# Mutating a minibinder against a DUF393 protein

The target was a DUF393 domain-containing protein from Thermoleophilia.

Target sequence: MAPAPLTVLYDADCGFCRFCVARLLDWDVRARLRPVAIQSAEGQALLAGIPVGERLRSAHVVDAAGRIHSGGTAVSVIADELPAGAPVAWLAGRLPAPTELAYRWVADHRTGLSRLVPGALKRGAQARIDRRAAVR

Starting binder: SIKADLADLKANLAKNQAIVAALGAKIKKGKASDLDKKLFKLYKISVKDFKLLVKIYKKLVPIEAKYNKHHHHN

Predicted complex (target, then binder):
Amino acid sequence: MAPAPLTVLYDADCGFCRFCVARLLDWDVRARLRPVAIQSAEGQALLAGIPVGERLRSAHVVDAAGRIHSGGTAVSVIADELPAGAPVAWLAGRLPAPTELAYRWVADHRTGLSRLVPGALKRGAQARIDRRAAVR
Amino acid sequence: SIKADLADLKANLAKNQAIVAALGAKIKKGKASDLDKKLFKLYKISVKDFKLLVKIYKKLVPIEAKYNKHHHHN
């Protein structure tokens, strides 16, 4: 009996964000993560409880219990689900304020960081995400 | 506390070392799937990470003890 997938909500209009999700999906060899674009109808429905202006400010994760985790908190939840992610999850859990600060810095600079990611990797990232969603 | 965190880190290290040992045994016997081989590589990294955290926290224990000693006068 496989556990319910962890739903990862990401900004589909952000090349850096797509790149990051693709790397998470490569790490996710057990296929526990289900990527959903925030902009999609499903993404908007899942995030109905979050103010519209906040939905694109960070990634969000919906766990098996239906709880939403955002920003730095999502880092710990995702890492705990990934194989060998326990050290990351442990550290993020013990240092929530530094984790949130680091996450917020990355999120605030994501447009600039995207310019450092080659376009081929961003195009490849979308294909990776599509393959996971298609296999479902 | 640092002491409690160190104990938790040591438990996590032992758990991850056991996972690596089990996967390594499967590989040695020729019974490991492609997935098992990928997990073996990933959990070896996790063991390295927990070893580093244990090392760091071992250094922090006497620092916390010294800090607590100074604050007993307050």

Every structure and every effect on binding described here was predicted by computer, not measured.

## 1. L35E+F50L

Against the target, the L35E+F50L candidate was predicted to perform worse than its parent, the starting binder. Both mutations sat in the binder's second helix. E35 still touched the target's V29, as leucine had, but put a charge beside a nonpolar side chain. F50 had rested on the target's A86 and P87, whereas the smaller leucine reached only P87. Either change could have been costly, and a new contact between binder L53 and target L91 did not make up the difference.

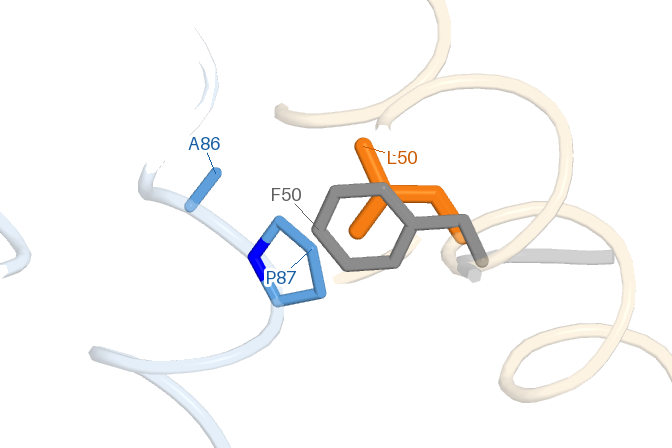
F50L beside target A86 and P87, with the old side chain in gray, the new one in orange and the target's residues in blue. The close-ups each come from a single predicted structure, whose polar contacts are dashed; the description keeps to bonds found in a majority of the models.

## 2. F50L+Y57F

Summary for F50L+Y57F: a predicted setback. Again L50 lost the target's A86 while binder L53 picked up L91. Farther along the second helix, F57 kept tyrosine's contact with target W90, but the binder's D8 lost its hydrogen bond to that tryptophan. The repeat cast suspicion on F50L, without isolating it.

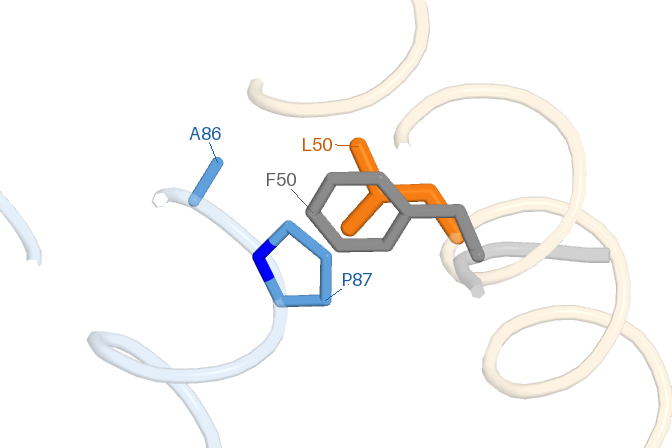
F50L near the target's A86 and P87.

## 3. F50K

If I had to sum up the forecast for F50K, it'd be "much worse". With lysine in place of the ring that had covered target A86 and P87, the model could not place the binder reliably. That nonpolar start of a target helix probably offered a charged group nothing in exchange for the water it would have to shed.

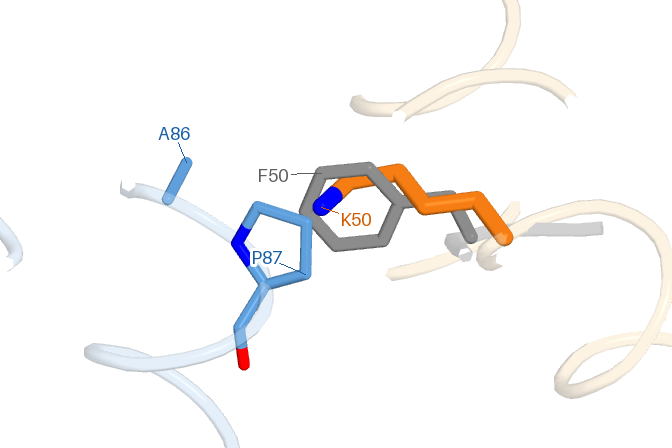
F50K with target A86 and P87, the variant overlaid on the parent's pose.

## 4. D5Y+Y43F

D5Y+Y43F, applied to this binder, yielded a looser predicted binder of the target. In the first helix, Y5 lay against target W90 and R94 but could not reproduce aspartate's salt bridge to R94. In the second, F43 stayed on target P83 and A84 but lacked tyrosine's hydroxyl, and the hydrogen bond to R30 disappeared. Each mutation gave up a polar interaction, so either or both may have mattered.

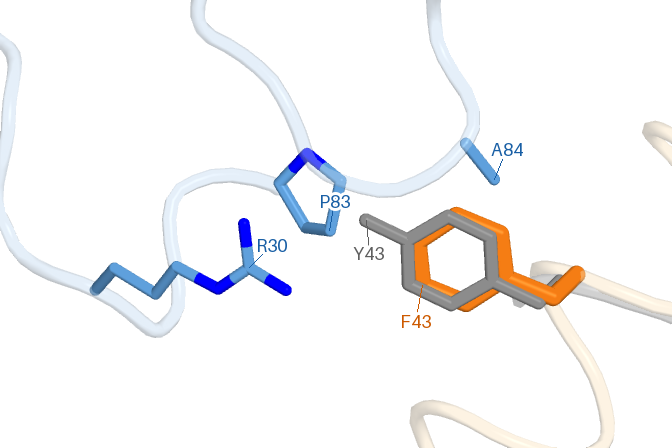
Y43F alongside the target's R30, P83 and A84.

## 5. L39F+D49E

The L39F+D49E candidate fell behind its parent in the predictions. Binder L39 had touched the target's loop residue P83, and D49 had touched P87. Both replacements were larger and might have crowded the interface, but the modelled arrangement was too uncertain to tell.

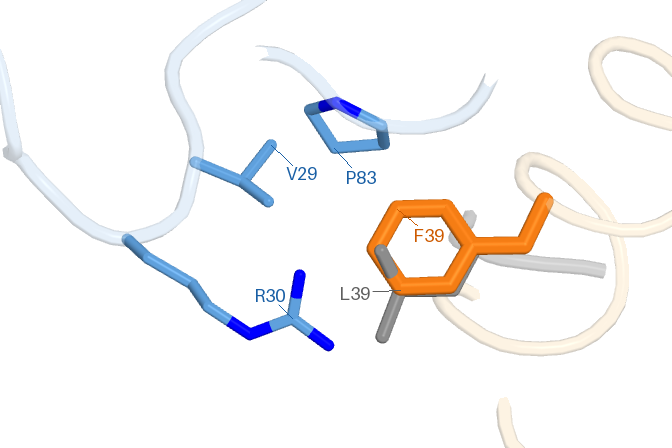
L39F with target V29, R30 and P83.

## 6. I2A+D49G

For I2A+D49G, the computed verdict was an improvement, and this candidate became the parent. Position 2, in the first helix, had no consistent target contact before or after. G49 only grazed target P87, where aspartate had packed, and binder L53 now settled against that proline. Removing a charge from beside a nonpolar ring may have helped, though I2A's share could not be separated out.

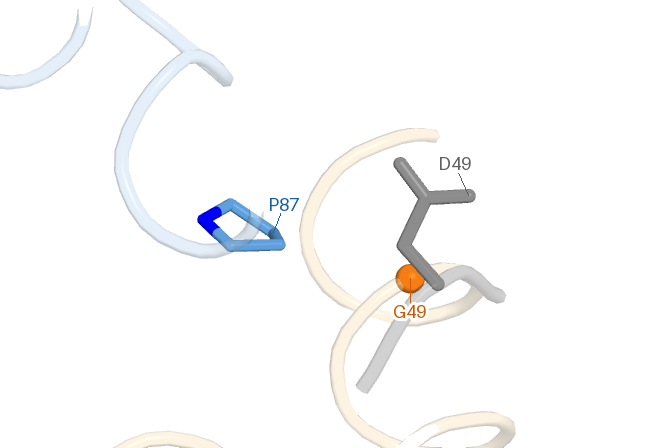
D49G next to the target's P87.

## 7. L39D+S46Y

L39D+S46Y came out much worse in the modelling, with no dependable binding position. In this parent, L39 nestled against target V29, R30 and P83, while the small S46 sat on A84 and P87. Aspartate brought charge to a largely greasy contact, and tyrosine brought bulk to a close one. Either could plausibly have disrupted the fit.

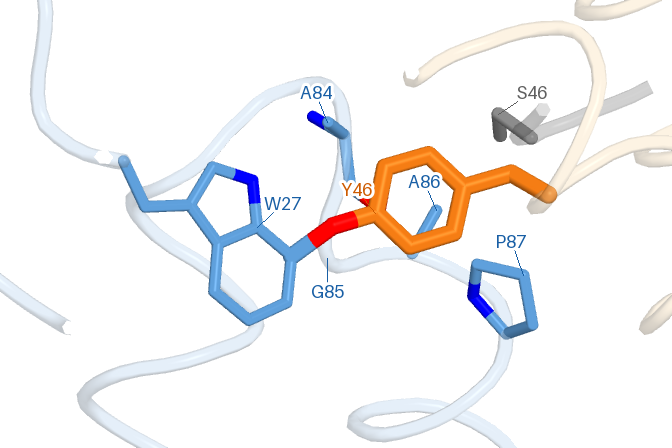
S46Y among target W27, A84, G85, A86 and P87.

## 8. Y57W+E64V

Y57W+E64V yielded a binder predicted to hold the target more tightly, and both mutations were carried forward. Y57 had touched target W90, and the broader tryptophan spanned both W90 and L91. Position 64, later in the same helix, made no lasting target contact as either residue. The wider hydrophobic coverage was the likelier explanation, although it was not tested alone. The gain came despite binder D8 losing a salt bridge that it made to target R94 in the parent.

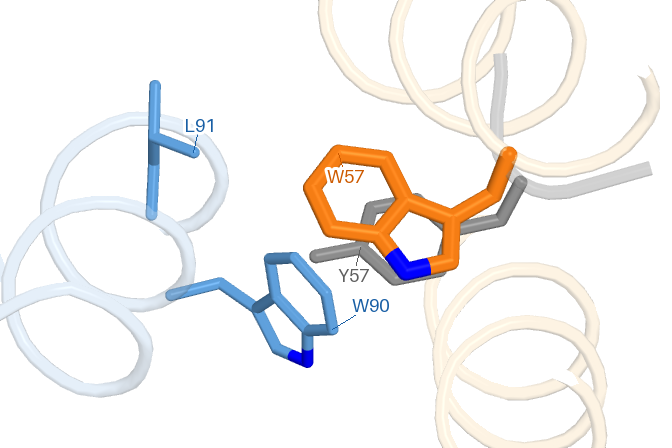
Y57W against the target's W90 and L91.

## 9. L53H

Against the target, L53H was expected to perform far worse than the parent. The binder's leucine had packed on target P87 and L91. With histidine, the binder shifted and residue 53 met target W27 instead. Binder K38 and L39 came off target V29, and L42 came off W27. The more polar histidine was apparently a poor match for the hydrophobic patch that leucine had covered.

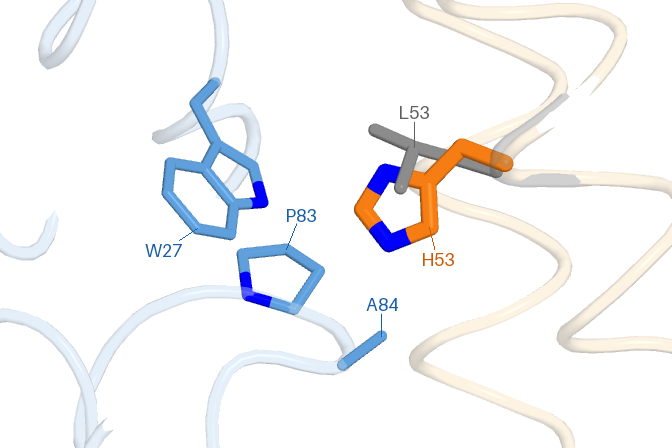
L53H with target W27, P83 and A84, the old binder overlaid on the new pose.

## 10. L9W+L39V

Summary for L9W+L39V: a large computed setback, with no trustworthy placement of the binder. Tryptophan added bulk where the first helix met target W90, while valine shortened the side chain that had reached V29, R30 and P83. Both were hydrophobic, pointing to shape as the problem, but this pair could not show where.

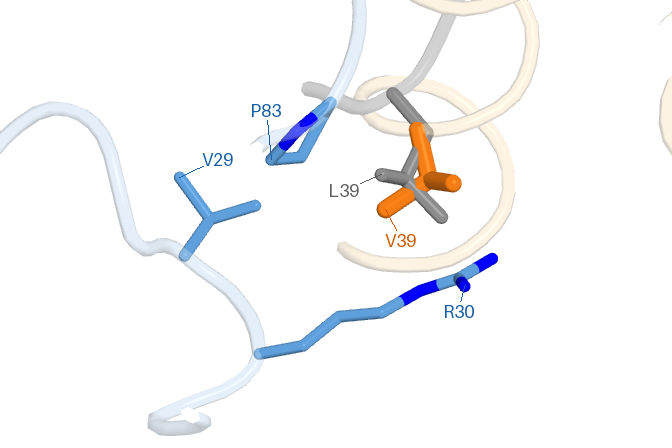
L39V near the target's V29, R30 and P83.

## 11. L35A+F50D

In a couple of words, the prediction for L35A+F50D was "much worse". The model found no convincing way to seat the binder. Alanine trimmed away most of the side chain that had touched target V29, and aspartate replaced the ring on A86 and P87. Taken with F50K, this suggested that position 50 disliked charge of either sign, though L35A may have contributed.

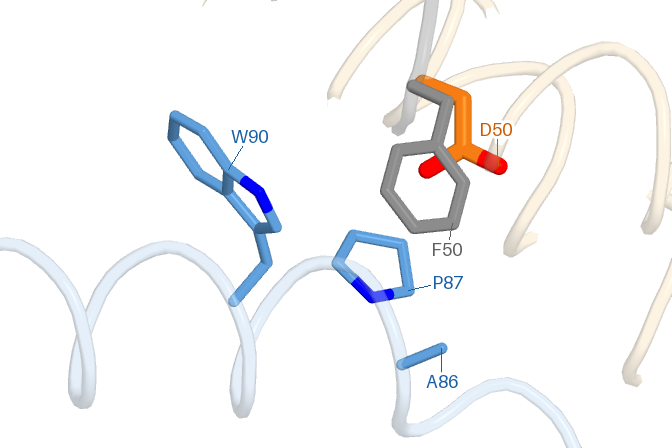
F50D with target A86, P87 and W90, the variant superimposed on the parent's pose.

## 12. D5E+L9K

D5E+L9K yielded a far looser predicted binder, and its position on the target was unresolved. Binder D5 had touched target W90 and formed a salt bridge with R94, while L9 had leaned on W90. Glutamate kept the negative charge on a longer arm. Lysine was the more drastic change, swapping a hydrophobic contact for a positive charge, but the two were not tested apart.

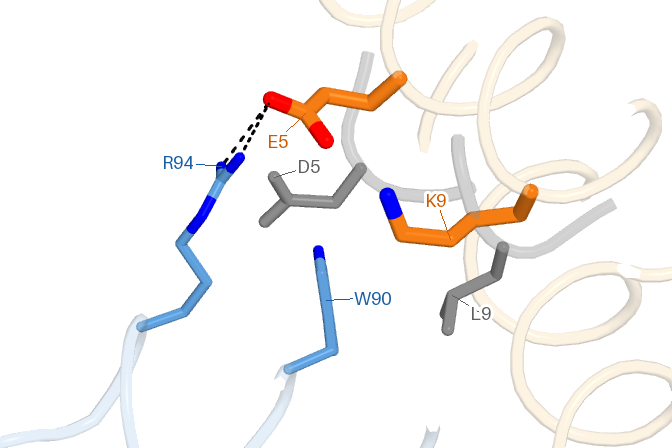
D5E+L9K beside the target's W90 and R94.

## 13. L42Q

The L42Q candidate was predicted to outperform its parent, and took its place. In the second helix, L42 had packed on target W27, V29 and P83. Glutamine kept those contacts, reached A84 and hydrogen-bonded to the backbone of W27. Nearby, binder I45 gained contact with A84, and S46 traded its packing on A84 for hydrogen bonds to the backbone of P83 and A84.

Glutamine probably suited this spot because its stem could still pack while its amide found an available backbone partner, where a target helix gave way to a loop.

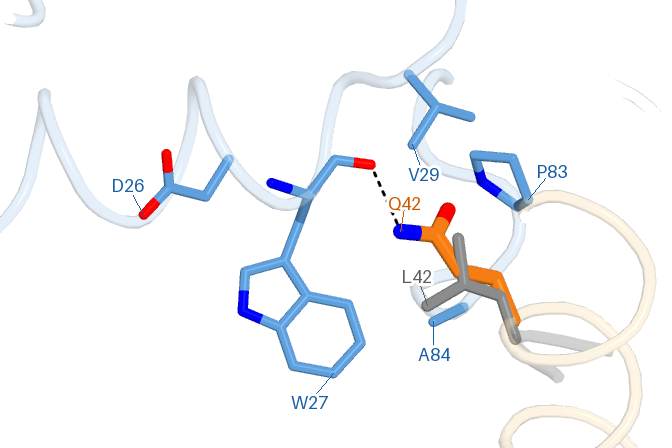
L42Q surrounded by target D26, W27, V29, P83 and A84.

## 14. F50L+L53Y

F50L+L53Y amounted to a neutral change in the predictions, so the parent stayed. Here F50 had reached target W90 as well as A86 and P87. Leucine gave up W90, but Y53 picked it up while keeping P87 and L91. Binder S46 also moved from P87 to A84 and hydrogen-bonded to the target backbone at G85 and A86. The larger residue at 53 may have compensated for the smaller one at 50, since the earlier F50L candidates had both lost ground.

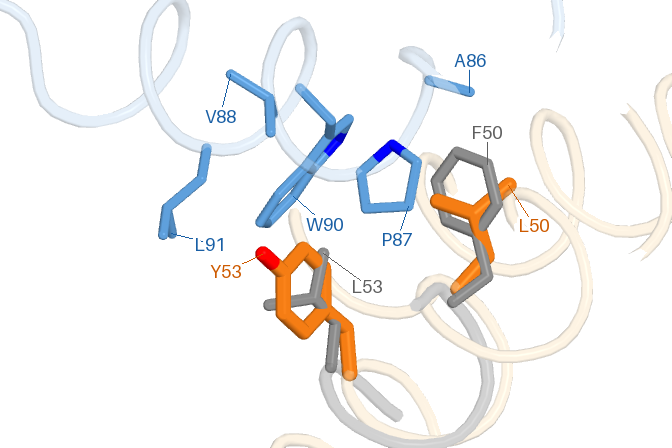
F50L+L53Y with the target's A86, P87, V88, W90 and L91.

## 15. I45M

If I had to sum up the modelled effect of I45M in a word, it'd be "neutral". Methionine touched target W27 and A84 just as isoleucine had, suggesting that either hydrophobic shape could serve in this part of the second helix. The parent kept its isoleucine.

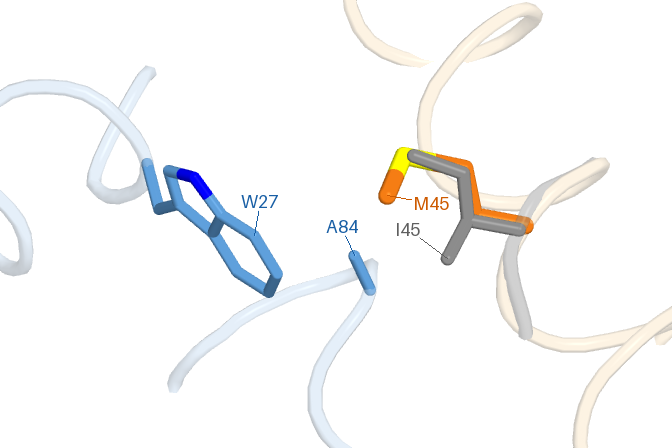
I45M beside target W27 and A84.

## 16. L9W

L9W, applied alone, yielded a much looser predicted binder. The tryptophan kept leucine's contact with target W90 and added L91, but its neighbors paid for it. Binder D5 came off W90, D8 lost its hydrogen bond to W90, and L53 lost L91. The large ring seemed to displace more than it contributed. It might also have accounted for candidate 10, leaving the effect of L39V unknown.

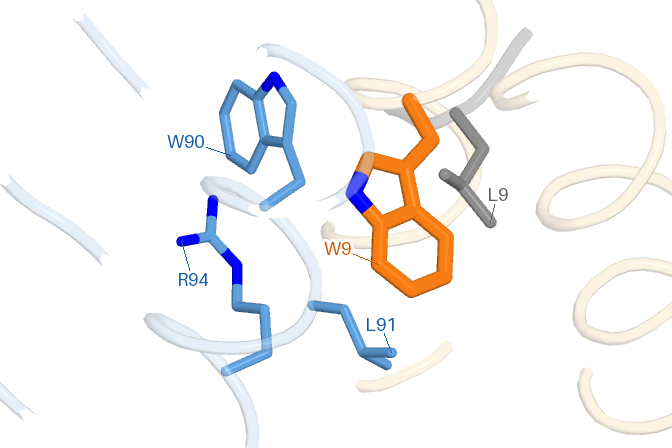
L9W with the target's W90, L91 and R94.

## The final design

The best design was candidate 13, which carried I2A+L42Q+D49G+Y57W+E64V. It was predicted to bind far better than the starting sequence, with a confidently modelled interface.

Final binder: SAKADLADLKANLAKNQAIVAALGAKIKKGKASDLDKKLFKQYKISVKGFKLLVKIWKKLVPIVAKYNKHHHHN

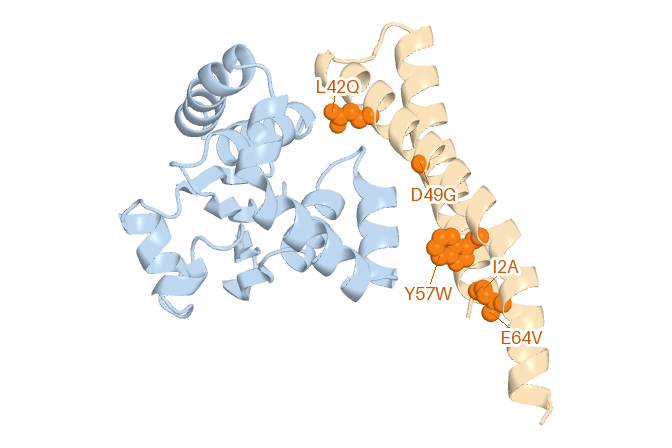
The whole final complex, with the target in pale blue, the binder in pale orange and side chains that differ from the start as orange spheres.

## What this target wants

The predictions favored hydrophobic coverage of the target helix bearing A86, P87, W90 and L91. Binder F50, L53 and W57 supplied it, with L9 on W90. Position 9 did best as leucine, and position 50 as phenylalanine unless tyrosine at 53 accompanied a leucine there. Tryptophan at 57 and glycine at 49 each arrived in a favorable pair.

Around target W27, V29, R30, P83 and A84, the models favored packing mixed with well-placed hydrogen bonds. Binder L35, K38 and L39 covered V29, and isoleucine or methionine served at 45. Q42, the only mutation to improve the prediction by itself, bonded to the target backbone, as did the small S46. The other polar links also looked worth keeping, on less direct evidence: binder Y43 to target R30, D5 and D8 to R94, and D8 to W90.

The predictions argued most clearly against lysine at 50, histidine at 53 and tryptophan at 9. Paired mutations also counseled caution with charge at 9, 35 or 39, aspartate at 50, bulk at 46, and any replacement of L39.